A proline followed by two glycines formed a distinctive loop at one edge of the binding site on this target, a cysteine proteinase inhibitor from Bryopsida. Nearby strands offered valine, leucine and lysine side chains.

Target sequence: MLGGKKEVDVQDTNSLEIDELANFAVSEHNNRQNSLEKMNLSKVISCHKQVVSGLMYHFVLEVEQGSQPKQYEAKVWVKPGGASKKLEEFKPKDA

Starting minibinder, 82 residues: LRRTARRIMRRIVEILLRYRERGGDLKGLNPRYFDQLAEFLADAEDPEEFIRELIDDLAEAFDLPRSIYDELLRAARRILNQ

The predicted pose of the binder on its target:
Amino acid sequence: MLGGKKEVDVQDTNSLEIDELANFAVSEHNNRQNSLEKMNLSKVISCHKQVVSGLMYHFVLEVEQGSQPKQYEAKVWVKPGGASKKLEEFKPKDA
Amino acid sequence: LRRTARRIMRRIVEILLRYRERGGDLKGLNPRYFDQLAEFLADAEDPEEFIRELIDDLAEAFDLPRSIYDELLRAARRILNQ
């Protein structure tokens, strides 16, 4: 059976784990961008989970960069068993 | 099926943690991962296939021995059929 996306209630249980993954996405993006003006996570706007080989988390994030609020889309892949994770996508939502 | 799905995930974690206590290599295992899968199993059209695919993925990711693979399948199927 193909894995569909399921919405995660970002204001309910598991919010700590979701925040950890969202912060991982922002931190990894900062490291890739040579970090002169770092993004800071403001909040998770939405999150959807998808079963793949592992779990793919699809985020819409609000971040602050240079005191400007911005929205980004991010994909974080958590490998089977939770062994590791990778940032697969991080792009401006309005792009 | 939500309670049954959570019981299955808990049992899978218990078997894996016991294997790790006995020296099994489960580098990076995160039990909370299985909490995230319970709702998918609860909504699966074919729960047995979902379980098999999950255990296949775990076996490949951690190079699980055949005995652990078989134990996971038997235990999960037992709970599913209760």

All structures and outcomes here were computed from predicted complexes, and none was measured.

In the starting model, the binder's second helix laid Tyr33 against the target's Pro80 loop, Leu37 against target Leu55, and Phe40 against target Lys6, Lys49, Gln50 and Val51. From the third helix, binder Asp57 met target Pro80. Each candidate was made from the best design so far, called the parent sequence.

F40L, in the second helix, was computed to be unfavorable. The model could no longer place the binder with confidence, so no new contacts could be read. Leucine is hydrophobic too, but may have been a poor substitute for a broad ring spanning target Val51 and the neighboring lysines.

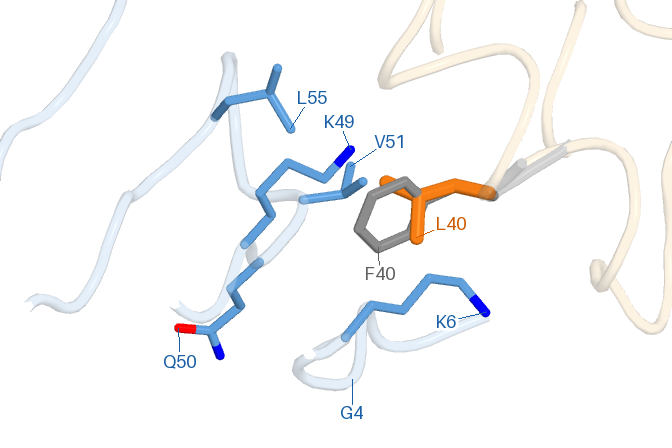
F40L laid onto the parent's pose, with the old side chain gray, the new one orange, and target residues including Lys6, Lys49 and Val51 blue. Only one of the repeated predictions is pictured each time, with dashes for its possible hydrogen bonds; the text follows the consensus of the predictions, so the two can differ.

P31V, at the start of the second helix, was predicted to be tolerated, with no advantage. Neither side chain kept in contact with the target. Binder Phe50 picked up a contact with target Met1, but the parent sequence stayed as it was.

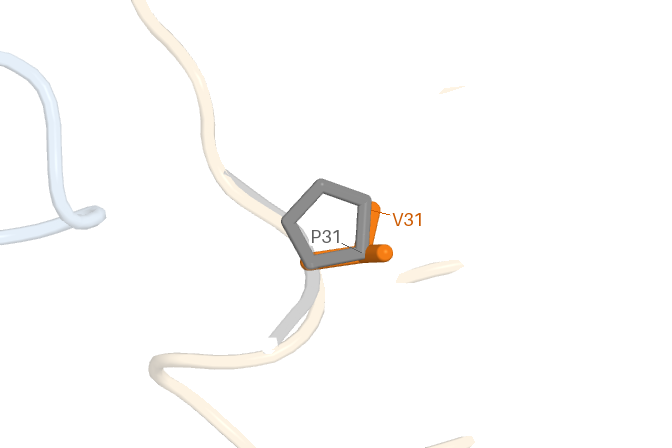
P31V, with no target residue close enough to draw.

G28A+Q36M+F40I+F62E was inferior by the score. Binder position 28 lost its backbone hydrogen bond to target Ala83, and Met36 could not replace glutamine's hydrogen bond to target Lys49. Of the old ring's partners, Ile40 kept only target Val51, while Glu62 gave up target Gly81. With losses at every changed position, none could be blamed alone.

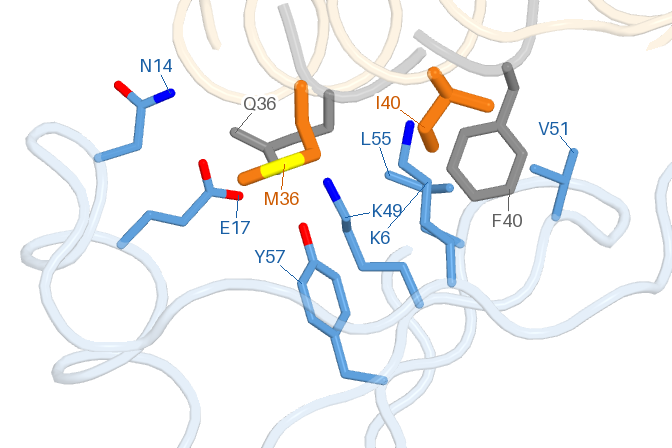
Q36M+F40I near target Lys6, Lys49, Val51 and Leu55.

With R32D, in the second helix, the modelled interaction got weaker. Arginine had only grazed target Glu17 and Glu20, and aspartate made no lasting contact. Elsewhere, binder Glu39 lost its salt bridge to target Lys49. Reversing a positive charge near an acidic patch plausibly mattered even without close packing.

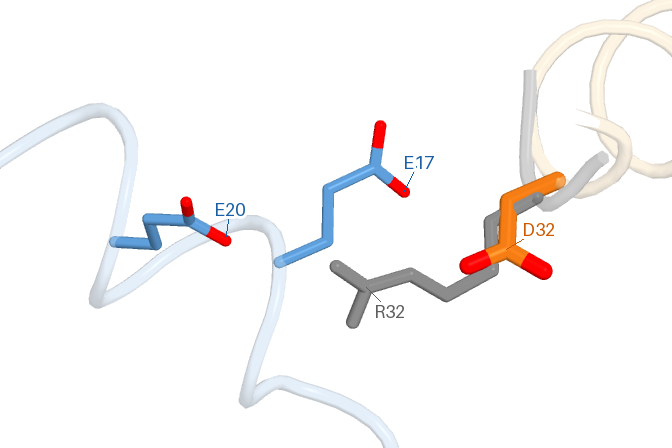
R32D beside target Glu17 and Glu20.

N30F+E39T+F40I+D57T was far less likely to bind, by the model, and yielded no reliable arrangement of the complex. The replaced residues had supplied a backbone hydrogen bond to target Gly81, a salt bridge to target Lys49, and packing against target Val51 and Pro80. Their separate contributions could not be untangled here.

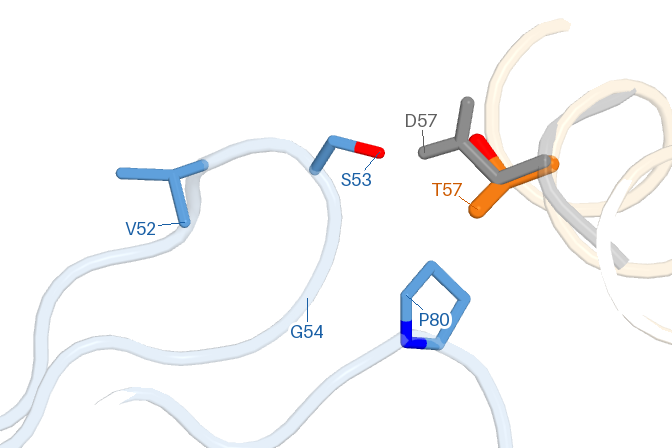
D57T laid onto the parent's pose, near target Ser53 and Pro80.

A61Q, in the third helix, was predicted to be advantageous. Alanine had scarcely reached target Pro80, whereas glutamine rested against both Pro80 and Ala83. The longer side chain probably filled a gap beside the loop, where a polar tip could remain exposed to water. Binder Phe50 also gained contact with target Met1. This candidate became the parent sequence.

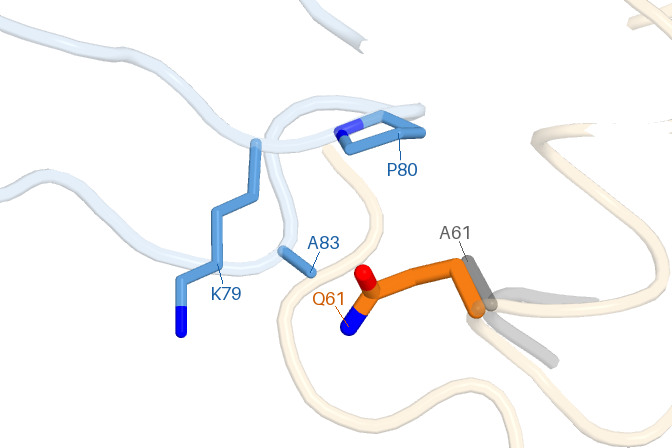
A61Q with target Lys79, Pro80 and Ala83.

F34A, in the second helix, was computed to be unfavorable. Removing the ring ended its contact with target Gly81, and neighboring binder Tyr33 lost target Val78 and Gly82. Glycine leaves its backbone open to a flat ring, so Phe34 may have both covered the loop and helped position Tyr33.

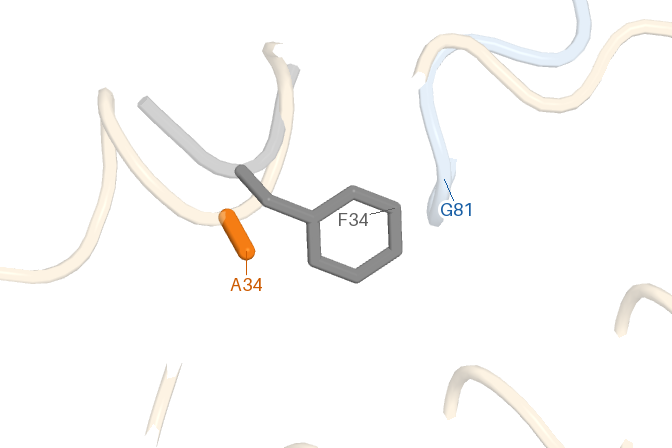
F34A next to target Gly81.

D43N+F50Y+E53Q+D57E was far inferior by the score, and the binder's position became uncertain. In the parent sequence, Asp43 had formed a salt bridge with target Lys6, which neutral asparagine could not reproduce. The other replaced residues, all in the third helix, had between them touched target Met1, Val51, Ser53 and Pro80. No single cause could be assigned.

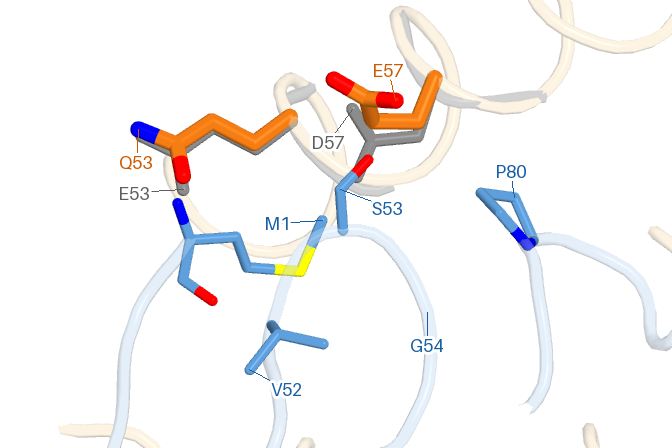
D57E+E53Q laid onto the parent's pose, with target Met1, Ser53 and Pro80.

With F34R, the modelled interaction got much weaker. No dependable complex emerged once a flexible, charged side chain replaced the ring against target Gly81. Together with the alanine result, this suggested that the position needed nonpolar bulk, since a large side chain alone was not enough.

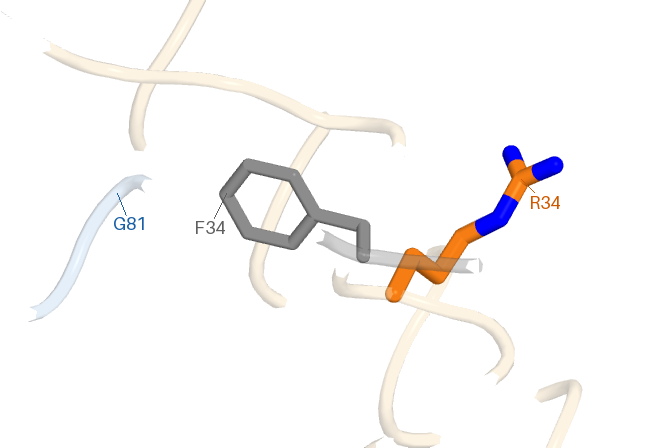
F34R beside target Gly81.

D57E on its own was predicted to be tolerated, but brought no gain and was not kept. Glutamate preserved the contacts with target Ser53 and Pro80, although binder Phe50 slipped off target Val51. The longer acid was therefore unlikely to explain, by itself, the large drop with D43N+F50Y+E53Q+D57E.

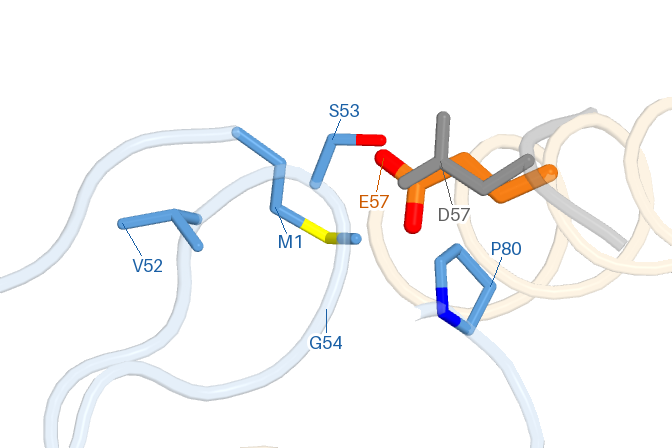
D57E near target Ser53, Gly54 and Pro80.

Q36T, in the second helix, was superior by the score. Threonine gave up glutamine's hydrogen bond to target Glu17 but kept the one to target Lys49, and it lay against that lysine as well as target Leu55. Binder Leu37 reached target Val51 and binder Glu53 hydrogen-bonded to the backbone of target Met1, while binder Glu39 lost contacts with target Lys6 and Lys49. A shorter polar side chain may have let the helix settle more snugly. Q36T joined A61Q in the parent sequence.

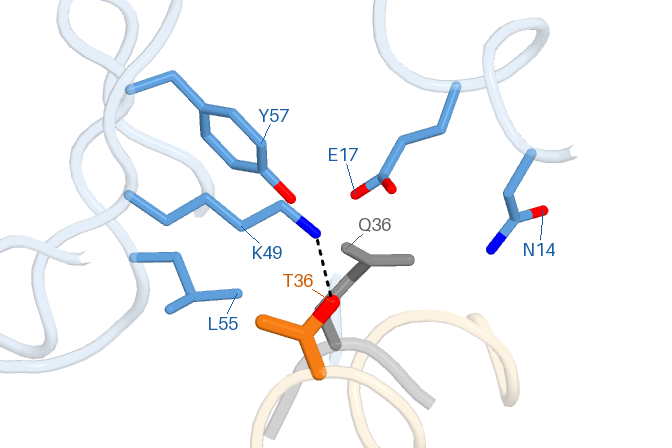
Q36T among target Glu17, Lys49 and Leu55.

D57I was predicted to be severely damaging. In the updated parent sequence, Asp57 hydrogen-bonded to target Ser53 and leaned on target Pro80, but with isoleucine the model found no convincing fit. A branched hydrocarbon cannot accept that hydrogen bond, which may have been part of the cost.

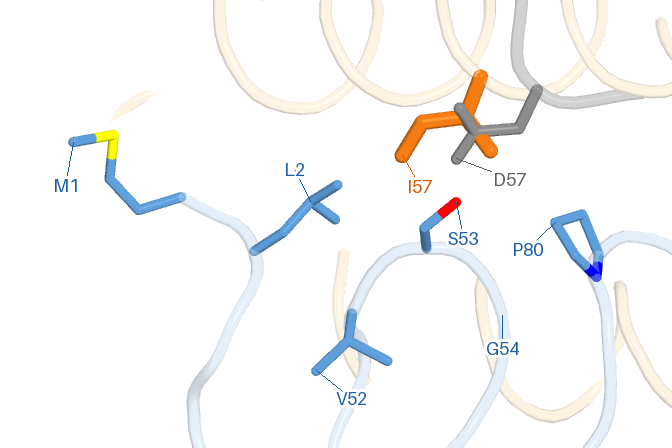
D57I with target Val52, Ser53 and Pro80.

L29F, in the loop before the second helix, was about equal by the score and was set aside. Leucine had sat against target Gly81, whereas the ring only skimmed Gly81 and Ala83. Binder Glu53 also lost its hydrogen bond to target Met1, with no evident penalty.

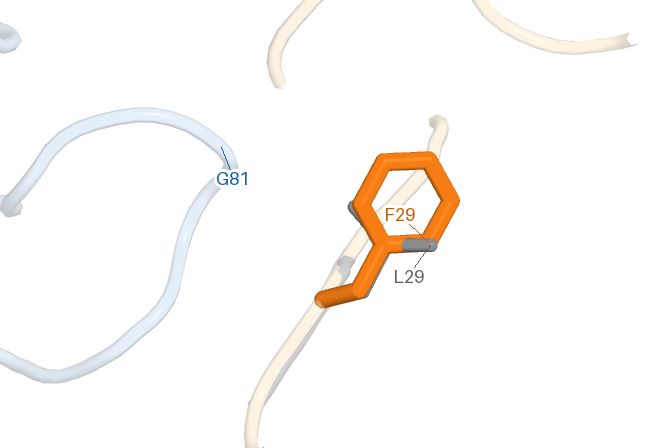
L29F next to target Gly81.

L29Y was less likely to bind, by the model. Like phenylalanine, tyrosine merely brushed target Gly81 and Ala83, but this time binder Tyr33 lost target Val78. The added hydroxyl may have been unwelcome, though the contacts did not show why.

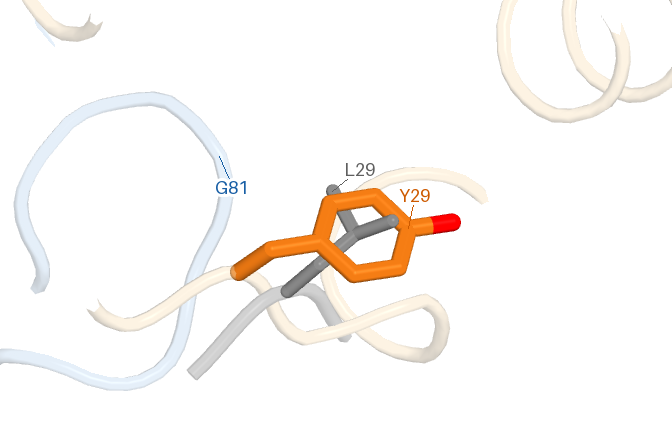
L29Y beside target Gly81.

D57T alone was computed to be strongly unfavorable, leaving no trustworthy placement for the binder. Threonine can form hydrogen bonds, so polarity was apparently not sufficient opposite target Ser53 and Pro80. Glutamate had been tolerated, whereas threonine and isoleucine both lack the charge and branch close to the backbone, which suits helices poorly. Either feature could have been responsible.

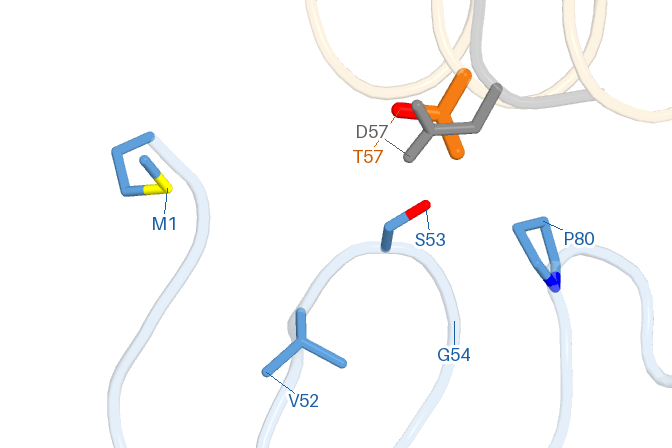
D57T near target Ser53, Gly54 and Pro80.

N30D+L37M+F62Y+N81H was more likely to bind, by the model. Binder Asp30 kept the backbone hydrogen bond to target Gly81, and Met37 covered target Val51 and Leu55 as leucine had. Binder Tyr62 held target Ala83 but left Gly81, and His81, in the binder's fourth helix, made no persistent contact. Elsewhere, binder Arg32 gained a salt bridge to target Glu20, binder Arg2 came near the like-charged target Lys6, and binder Glu53 lost its hydrogen bond to target Met1. The salt bridge may have helped, but no single change could take the credit. All four entered the parent sequence.

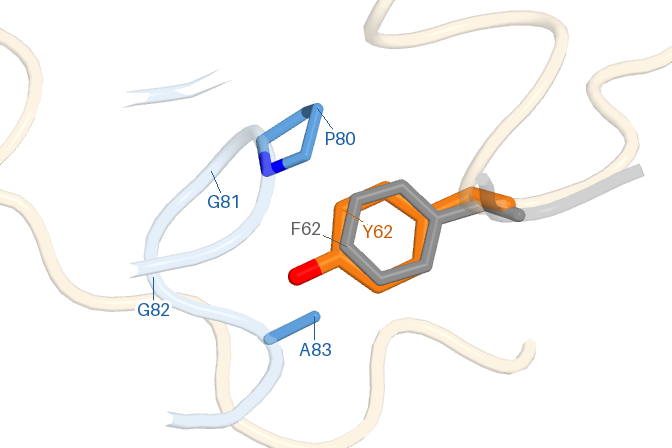
F62Y with target Pro80, Gly81, Gly82 and Ala83.

With F40Y, the modelled interaction got weaker. Tyrosine made a hydrogen bond to the backbone of target Lys49 and stayed on Val51, but no longer lay along target Lys6 and Lys49. Binder Asp43 lost its salt bridge to target Lys6, and binder Met37 lost target Val51. Accommodating the hydroxyl seemingly cost more than the new bond returned, even though binder Arg2 was no longer near target Lys6.

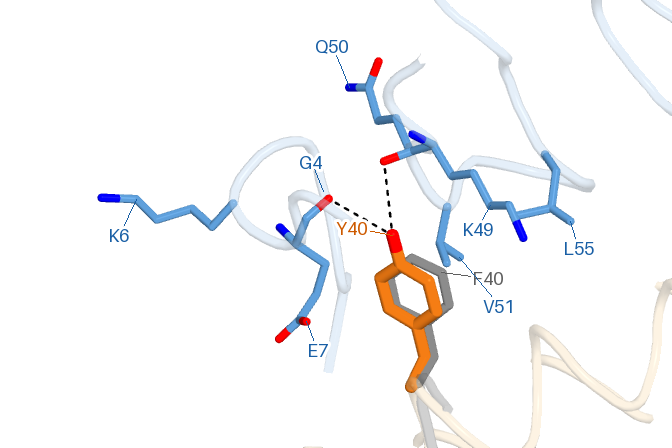
F40Y among target Lys6, Lys49, Gln50 and Val51.

D30P+F34M+E45Q+Y62K was predicted to be highly damaging, and no well-defined complex was obtained. Binder positions 30, 34 and 62 had all engaged the target's Pro80 loop, while Glu45 had no regular partner. Proline restricts the backbone and lacks an amide hydrogen, so it may have disrupted the bond to target Gly81, but losing the aromatic rings was also a plausible cause.

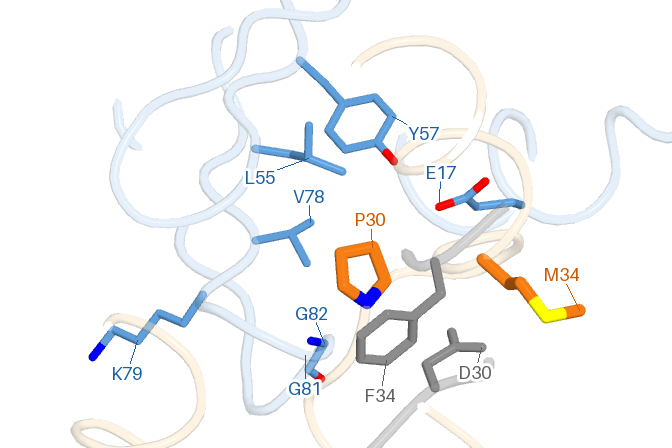
D30P+F34M laid onto the parent's pose, near target Val78, Lys79, Gly81 and Gly82.

T4I, in the first helix, was computed to be roughly neutral and was not adopted. Neither residue steadily touched the target. Binder Asp57 lost its packing against target Ser53 without a clear effect.

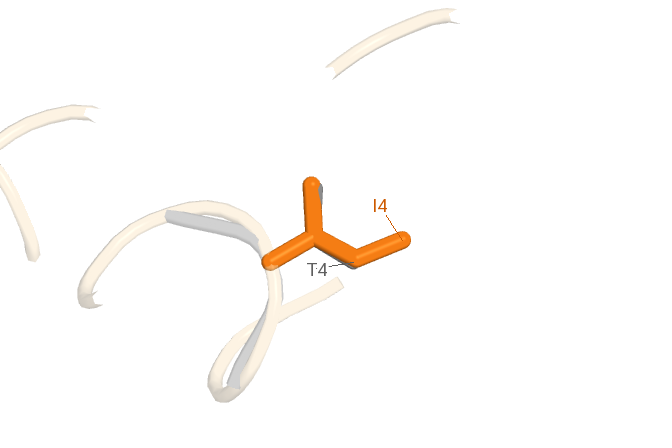
T4I, with no target residue within drawing distance.

The best design overall carried N30D+Q36T+L37M+A61Q+F62Y+N81H. It was far superior to the start by the score, and its interface was predicted with confidence.

Final sequence: LRRTARRIMRRIVEILLRYRERGGDLKGLDPRYFDTMAEFLADAEDPEEFIRELIDDLAEQYDLPRSIYDELLRAARRILHQ

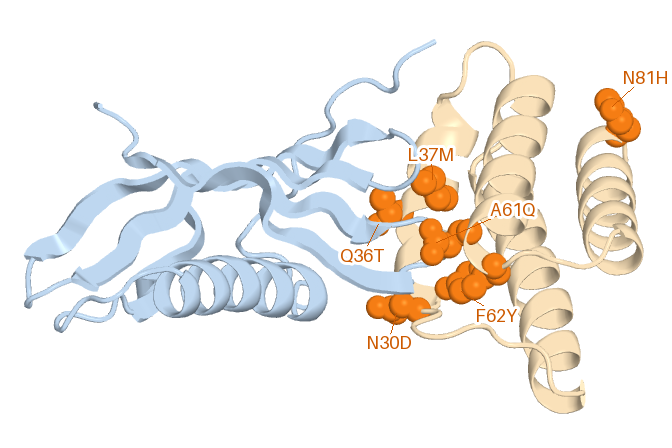
The whole final complex, with the target pale blue, the binder pale orange, and side chains that differ from the start as orange spheres.

The predictions favored a binder that covered both the target's strands and its Pro80 loop. Over target Lys49, Val51 and Leu55, they preferred phenylalanine at binder position 40 and a compact hydrogen-bonding threonine at 36, with leucine or methionine at 37. Around the loop, they favored a nonpolar ring at binder position 34, the reach of glutamine at 61, and aspartate or glutamate at 57, facing target Ser53. Binder Tyr33 and the backbone hydrogen bond from position 30 persisted in every parent sequence, although neither was tested alone. At the rim, binder Arg32 complemented target Glu20, and binder Glu39 and Asp43 complemented target Lys6.

The changes to avoid, by the model, were leucine or tyrosine at binder position 40, alanine or arginine at 34, isoleucine or threonine at 57, aspartate at 32 and tyrosine at 29. Single changes at positions 4 and 31, which made no steady contact with the target, brought no predicted benefit.